The binder covered a patch on the cyclophilin TM1367-like domain-containing protein from Pseudomonas where several β-strands, their neighbouring loops and a short helical stretch come together. That surface is largely hydrophobic, with aromatic and aliphatic side chains set among glycines and a few polar residues. The binder was a nanobody of 125 residues, numbered here sequentially along the chain (as is the target) and not by an antibody scheme. None of these nanobodies was made or assayed, so every structure and every effect on binding below is a prediction.

Target sequence: MLVHISINEVRLLGGASEFNAISRAIRKCQVGAVIRLPLEIQRCNYGAFEVRCTTGFAGVGVQGDTVFIAYPESLRRTLPPYFSMPLETQSGSQFFLSAWQMDDLRVLLGDSLTMVLDVGEQR

Starting nanobody: QVQLQESGGGLVQAGGSLRLSCAASGRTSSLEIMGWFRQAPGKEREFVATIRLSGGSAYYTDSVKGRFTISRDNAKNTVYLQMNSLKPDDTAVYYCAASDFVFFNYGGEEQYGYWGQGTQVTVSS

Modelled complex:
Amino acid sequence: MLVHISINEVRLLGGASEFNAISRAIRKCQVGAVIRLPLEIQRCNYGAFEVRCTTGFAGVGVQGDTVFIAYPESLRRTLPPYFSMPLETQSGSQFFLSAWQMDDLRVLLGDSLTMVLDVGEQR
Amino acid sequence: QVQLQESGGGLVQAGGSLRLSCAASGRTSSLEIMGWFRQAPGKEREFVATIRLSGGSAYYTDSVKGRFTISRDNAKNTVYLQMNSLKPDDTAVYYCAASDFVFFNYGGEEQYGYWGQGTQVTVSS
């Protein structure tokens, strides 16, 4: 899985199985815990993607070589569906997550950030 | 385990300049970002400027763009805020803040885990 970051966009490039793993990680992560998913550091300058369940703050950011999403426990059950997809999802499919769609995405992304799930080839 | 110490505040006439300094000490090697917030009496604390410690990218609130410049000296673990063309509305306590991570929204107080005690800036008309 890869991450590309621009001024108003965080693009995750991966297979459907990797996005479903993020969905499961968000659902399972306990308050104060962190779930780490590896990235291909040689291809994107980031070595990991982390899911961080918090007591109240939310955002998308970087720490060292790690890209993370932080979300309050109140979103633990409402965020996972945005990352779920059928395993047969076509390579080249893109799913855009932005604040104007839903209030829970506004909590995570703020008013201006778009997250793109860019589906690649499955193995 | 990071301590921040501000200096350089004071009284200045409108149109004048001041330079604030913030020195970081302790476990500074993990710091990713440092910046400045300010709080005027009776108002909420607001974002002023921030700088990435790697690469030197700087971000400013709209009301200070073109007047304030944030810079860093990584060898001294210090950031500076050069404040030019000061206005009475710039009167506030200025706080240094730092974090070991960066949200893509640089202005949010929630990302900053370390705070200084503040330095008073007063701009007289």
């Amino acid at each position: 899985m890869l991450v590309h970051i621009s001024i108003n966009e965080v693009r995750l490039l991966g297979g459907a199985s990797e996005f479903n793993a993020i969905s499961r990680a968000i659902r399972k992560c306990q308050v104060g815990a962190v779930i780490r998913l590896p990235l291909e550091i040689q291809r994107c300058n980031y070595g990991a993607f982390e899911v961080r369940c918090t007591t109240g703050f939310a955002g998308v950011g970087v720490q060292g070589d790690t890209v993370f999403i932080a979300y309050p426990e109140s979103l633990r059950r409402t965020l996972p569906p945005y990352f779920s997809m059928p395993l047969e999802t076509q390579s080249g499919s893109q799913f855009f997550l932005s604040a104007w769609q839903m209030d829970d995405l506004r909590v995570l992304l703020g008013d201006s950030l778009t997250m793109v799930l860019d589906v690649g080839e499955q193995r | 385990q990071v301590q921040l110490q501000e200096s350089g505040g004071g009284l200045v006439q409108a149109g004048g300049s001041l330079r604030l300094s913030c020195a970081a000490s302790g476990r500074t090697s993990s710091l990713e970002i440092m910046g400045w917030f300010r709080q005027a009496p009776g108002k909420e604390r607001e974002f002023v400027a921030t700088i990435r410690l790697s690469g030197g990218s700087a971000y400013y609130t709209d009301s200070v763009k073109g007047r304030f410049t944030i810079s860093r000296d990584n060898a001294k673990n210090t950031v500076y805020l050069q404040m030019n063309s000061l206005k009475p509305d710039d009167t506030a306590v200025y706080y240094c803040a730092a974090s070991d991570f960066v949200f893509f929204n640089y202005g949010g107080e929630e990302q900053y885990g370390y705070w200084g005690q503040g330095t008073q800036v007063t701009v007289s008309s």

The starting nanobody could not be placed on the target with any confidence. It served as the initial baseline, meaning the best design so far, on which each variant was built and against which it was judged.

F103A, in the nanobody's CDR3, increased predicted affinity. The nanobody now settled into a defined pose, with A103 resting against the target's F57. With no reliable earlier pose, there were no old contacts to compare. One reasonable inference is that the large, rigid phenyl ring had kept CDR3 from seating, whereas a methyl group fitted and still offered some hydrophobic contact. F103A was carried into the baseline.

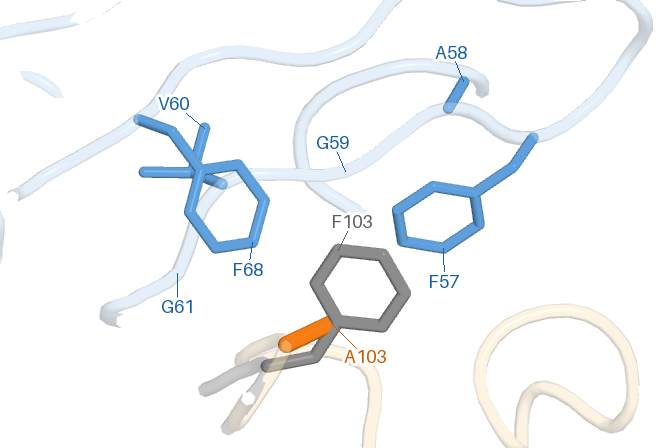
F103A beside target residues F57, G59 and F68, with the old side chain in gray, the new one in orange and the target's residues in blue. Only one of the repeated predictions is pictured each time, with dashes for its possible hydrogen bonds; only those that persist from model to model count as bonds in the text.

Pairing E32F in CDR1 with V102I in CDR3 brought a large predicted loss. In the baseline, the nanobody's E32 lay against the target's Q63 and hydrogen-bonded to the backbone of G64, while its V102 made a backbone-to-backbone hydrogen bond with the target's V62. The variant had no dependable pose. Phenylalanine lacks glutamate's polar end, and the extra carbon of isoleucine might have crowded a close backbone pairing, but this variant alone could not separate the two effects. Both mutations were dropped.

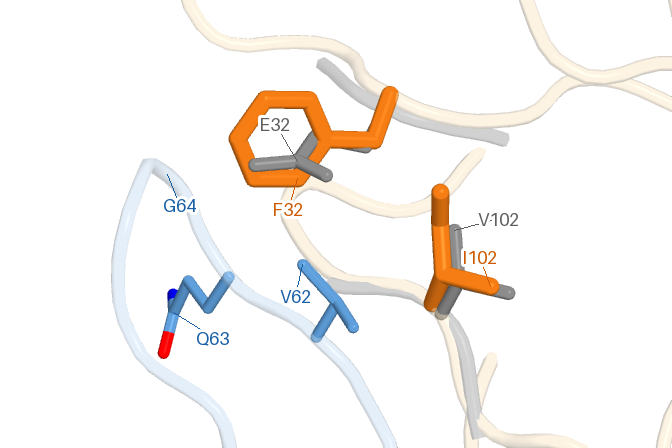
V102I and E32F, shown with the target's V62, Q63 and G64.

With N105G and E110S, both in CDR3, predicted affinity decreased. The nanobody's N105 had been hydrogen-bonded to the backbone of the target's A58, and its E110 had leaned on the target's F57. After the change, the binding position became uncertain. Glycine has no side chain to make such a bond and loosens a loop, and serine has much less reach than glutamate. Either could have mattered, and neither was kept.

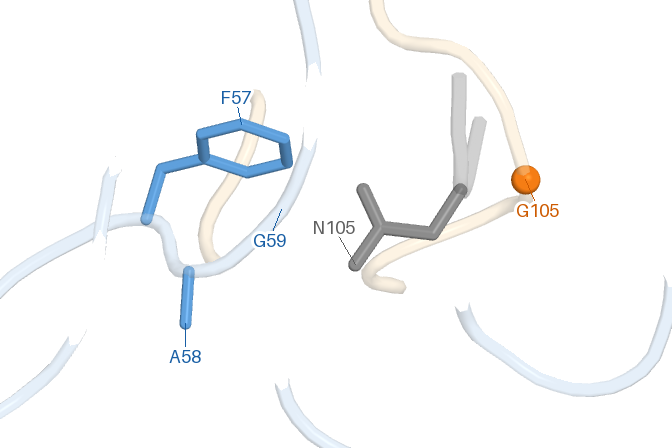
N105G next to the target's F57, A58 and G59.

A variant combining E32F with N105T showed a large predicted loss. It altered both the nanobody residue bonded to the target's G64 and the one bonded to A58, and no convincing complex emerged. Threonine can still form hydrogen bonds, although it is shorter than asparagine and branches close to the backbone. Since it came together with E32F, its own effect remained unknown, and the baseline stood.

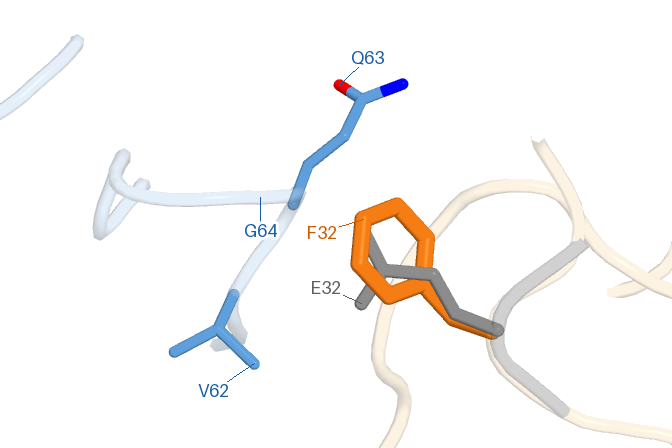
E32F near the target's V62, Q63 and G64, with the variant laid onto the earlier design's pose.

E32F by itself decreased predicted affinity sharply. Replacing the glutamate that met the target's Q63 and G64 was enough to leave the nanobody without a credible pose. An exposed stretch of backbone needs a polar partner, so the likely problem was a bulky ring that could not supply one. This also meant that E32F could have accounted for both earlier losses in which it appeared, leaving V102I and N105T unjudged. Glutamate stayed.

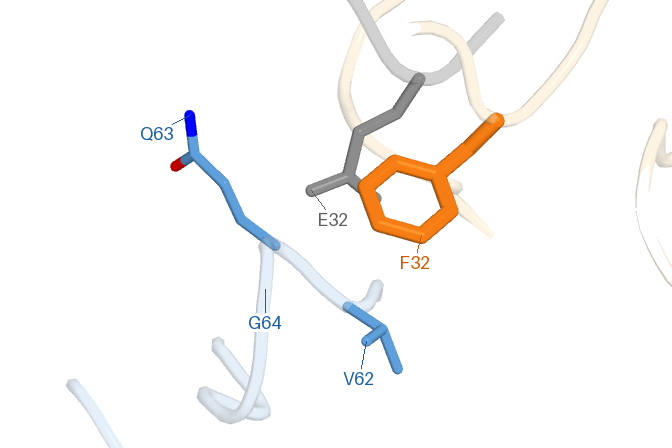
The single mutation E32F, with target residues V62, Q63 and G64.

A103L left predicted affinity essentially unchanged. Where the nanobody's alanine had touched only the target's F57, leucine reached G59 and F68 as well. Elsewhere in CDR3, however, N105 lost its hydrogen bond to the target's A58, and Q111 came away from F57. The added hydrophobic contact seems to have been offset by a shift in the rest of the loop. The position therefore had room for a flexible aliphatic side chain, though it had fared poorly with phenylalanine. The baseline kept alanine.

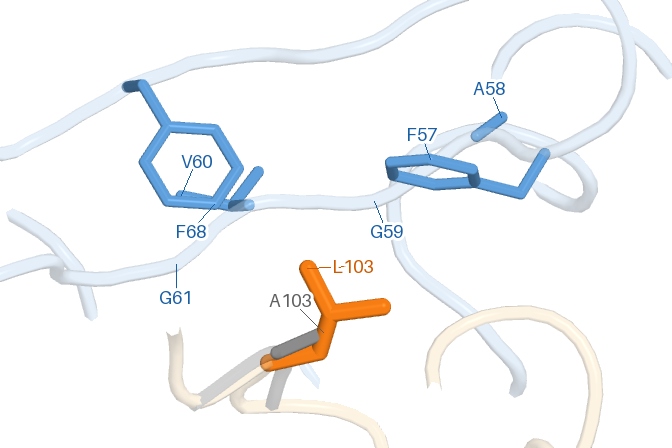
A103L among the target's F57, G59 and F68.

Introducing N105P and G108R together in CDR3 produced a predicted gain. The nanobody's position 105 gave up its hydrogen bond to the target's A58 and, as proline, lightly brushed I7, N8, L109, S112 and L113. At the nanobody's position 108, glycine had made no consistent contact, but arginine lay against the target's F57 and hydrogen-bonded to the A58 backbone. In effect, that bond passed from one CDR3 residue to another. The nanobody's F104 meanwhile lost contact with the target's V10 and V60.

Arginine is well suited to reaching backbone carbonyls while its long stem covers an aromatic ring, and proline may have stiffened the loop. The gain belonged to the pair, and both mutations entered the baseline.

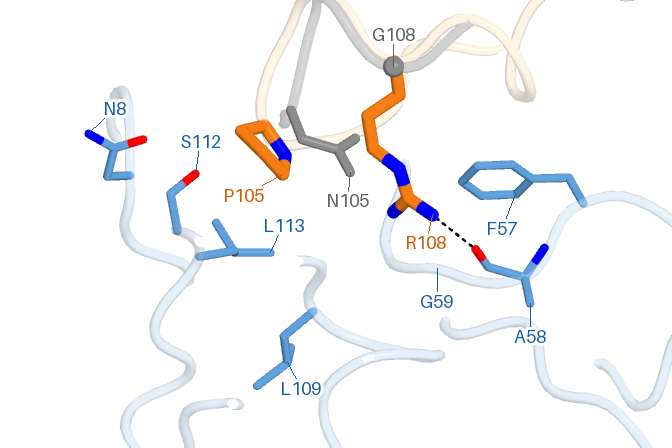
N105P and G108R with target residues including F57, A58, L109 and L113, the old binder laid onto the new pose.

P105L caused a steep drop in predicted affinity. Proline had only grazed the target around I7 and L113, yet with leucine the nanobody could no longer be positioned reliably. Such light contacts hardly explain a loss of that size. Leucine may have been too large for the space, or the loop may have depended on the way proline restricts its backbone. The mutation was discarded.

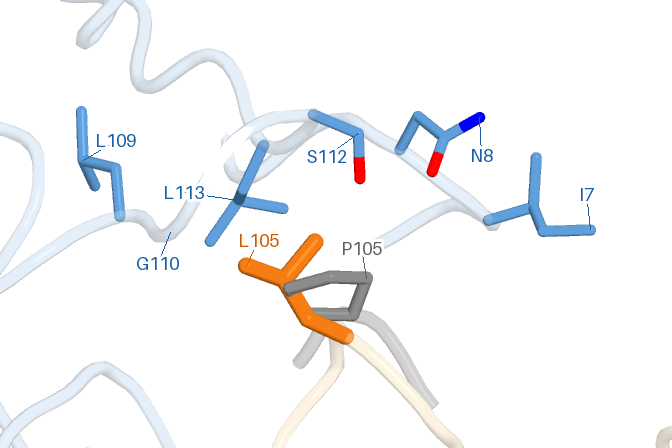
P105L facing the target's I7, N8, L109 and L113, with the variant laid onto the earlier design's pose.

For F101A in CDR3, the result was a large predicted loss. The nanobody's F101 had nestled against the target's F57, Q63 and F68, and the alanine variant found no well-defined pose. A phenyl ring meeting two other aromatic rings can bury a good deal of nonpolar surface, which a methyl group cannot replace, so F101 was probably an anchor and was retained. The same substitution had been favorable just two residues away, a reminder that the value of a large side chain depends on where it points.

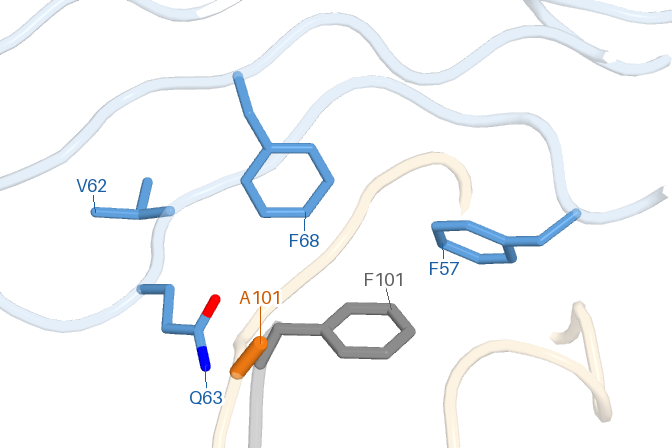
F101A with the target's F57, Q63 and F68.

Predicted affinity decreased with R52L in CDR2. The arginine had made only glancing contact with the target's V62, and leucine made none that persisted. Elsewhere, the nanobody's F104 regained contact with the target's V60, while its E32 no longer lay against Q63. The small direct contact does not explain much here. Arginine may instead have helped to position the neighbouring loops, including the one bearing E32. R52 remained in the baseline.

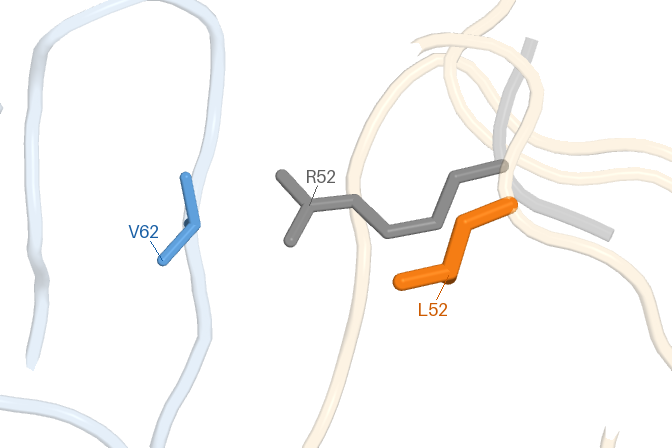
R52L and the target's V62.

The CDR3 double mutation D100E and E110W led to a large decrease in predicted affinity. The backbone of the nanobody's D100 had hydrogen-bonded to the target's Q63, whereas the longer glutamate only skimmed that residue. Tryptophan at the nanobody's position 110 spread over the target's A58 and G59 in addition to F57. At the same time, the nanobody's E32 lost its packing against Q63, and its R108 lost its packing against F57. The indole may have competed with arginine for that ring, or D100E may have disturbed the arrangement around Q63. Neither was isolated, and both were set aside.

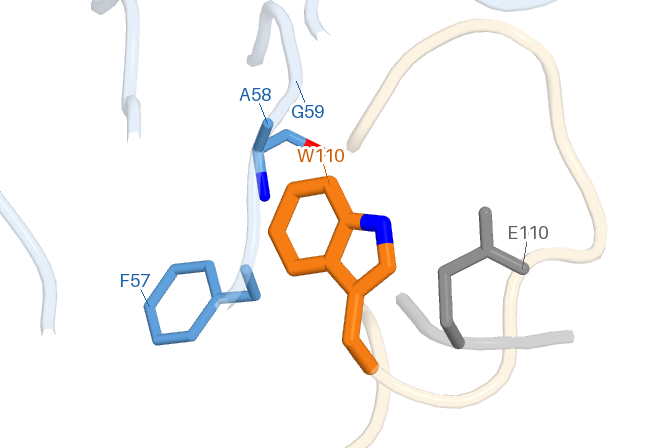
E110W alongside the target's F57, A58 and G59.

Changing the nanobody's arginine with R108L gave a large predicted loss. Arginine had both covered the target's F57 and bonded to the A58 backbone, and with leucine no trustworthy pose remained. Leucine is hydrophobic enough to sit against a ring, but it is shorter and its side chain cannot donate hydrogen bonds. That suggests the reach and polar tip of arginine mattered in this version of the loop, and R108 was kept.

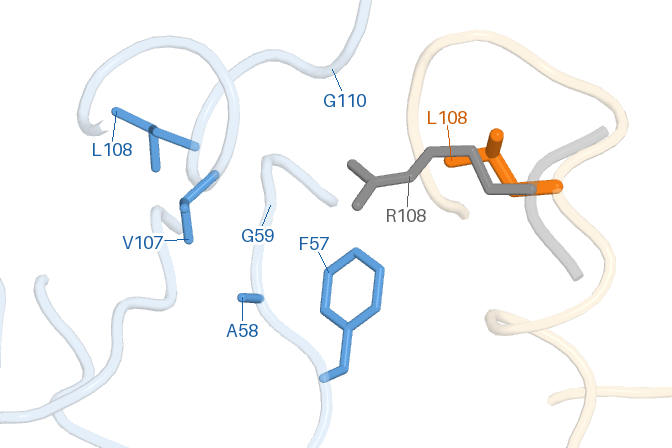
R108L near target residues F57, A58, V107 and L108.

E110D made no appreciable difference to predicted affinity. The nanobody's aspartate rested against the target's F57 just as the glutamate had. Shortening the side chain by one carbon while keeping its charge was evidently tolerated, so this contact did not appear to need an exact fit. The baseline continued with glutamate.

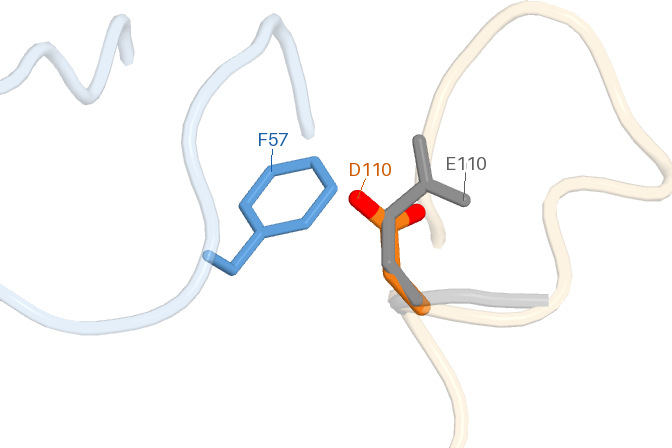
E110D beside the target's F57.

P105G lowered predicted affinity. Of proline's faint contacts with the target's I7, N8, L109, S112 and L113, glycine retained only the one with L113. The nanobody's V102 gained packing against the target's V62, and its F104 against V10 and V60, but its E32 slipped away from Q63. New contacts thus did not guarantee a better design. Since both a larger and a smaller residue had done worse here, proline's compact, rigid ring plausibly helped to hold the loop in shape, and it stayed.

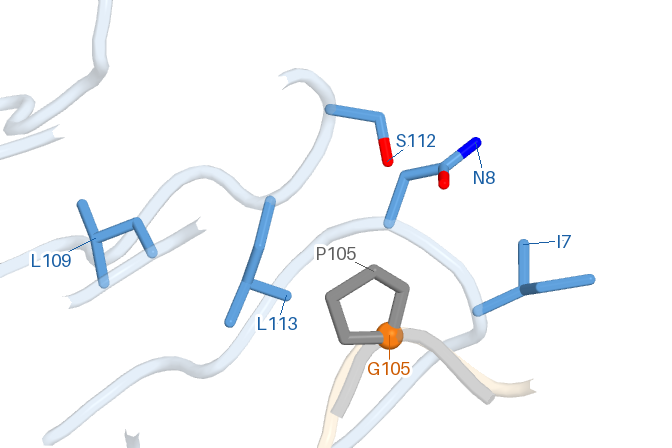
P105G with the target's I7, N8, L109, S112 and L113.

Q111G, toward the end of CDR3, yielded a predicted gain. The nanobody's glutamine had pressed against the target's F57, and glycine only just reached it. The contacts do not explain why less would be better. Removing a side chain may have eased crowding around F57, which the nanobody's F101, A103, R108 and E110 also approached, or glycine may have let the loop bend more comfortably. The mutation was adopted.

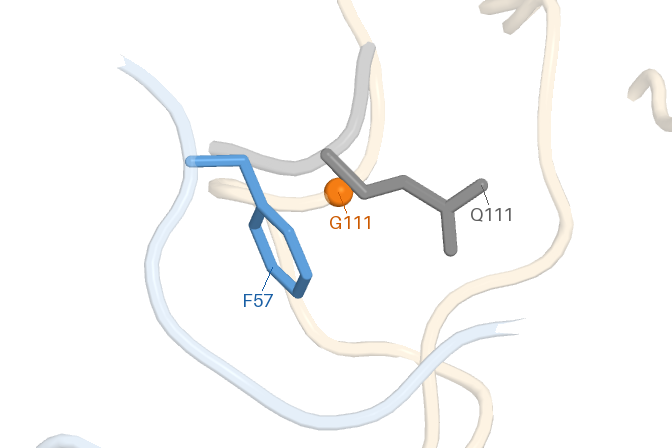
Q111G next to the target's F57.

That variant was the best design overall, carrying F103A, N105P, G108R and Q111G. Its predicted affinity was far above that of the starting nanobody, although the modelled interface was only moderately certain.

Final nanobody: QVQLQESGGGLVQAGGSLRLSCAASGRTSSLEIMGWFRQAPGKEREFVATIRLSGGSAYYTDSVKGRFTISRDNAKNTVYLQMNSLKPDDTAVYYCAASDFVAFPYGREEGYGYWGQGTQVTVSS

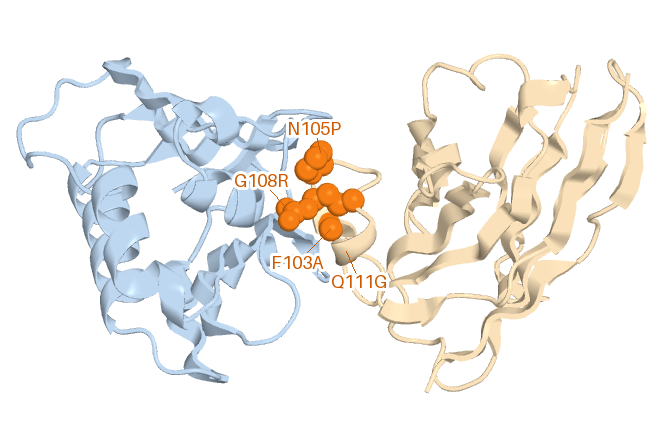
The whole final complex, with the target in pale blue, the nanobody in pale orange and the side chains that differ from the start as orange spheres.

Taken together, the predictions favor a binder that lays CDR3 along the target's strand from G59 to Q63. In the final model, the nanobody's V102 and F104 paired backbone to backbone with the target's V62 and V60, much like an added β-strand, and the backbone of D100 bonded to Q63. Two aromatic side chains flanked this pairing. F101 met the target's F57, Q63 and F68 and could not be trimmed to alanine, while F104, which was never mutated, covered I5, V60, G61, V62 and L113. Y59 in CDR2, also untested, added a contact with the target's I7.

Around that core, the predictions favor polar side chains that can reach exposed target backbone. These were the nanobody's E32, bonded to G64, and its R108, which in the final model bonded to the target's A58, V107 and L108. Elsewhere on the nanobody, they favor alanine or leucine at 103, proline at 105 against the target's L113, either acidic residue at 110, glycine at 111 and the original arginine at 52. They argue against phenylalanine at 103, against leucine or glycine in place of the proline, and against trading E32, R52 or R108 for hydrophobic residues. Extra bulk around the target's F57 also calls for caution, since the larger side chains at 103 and 110 that touched more of the target brought no predicted gain in the variants that carried them.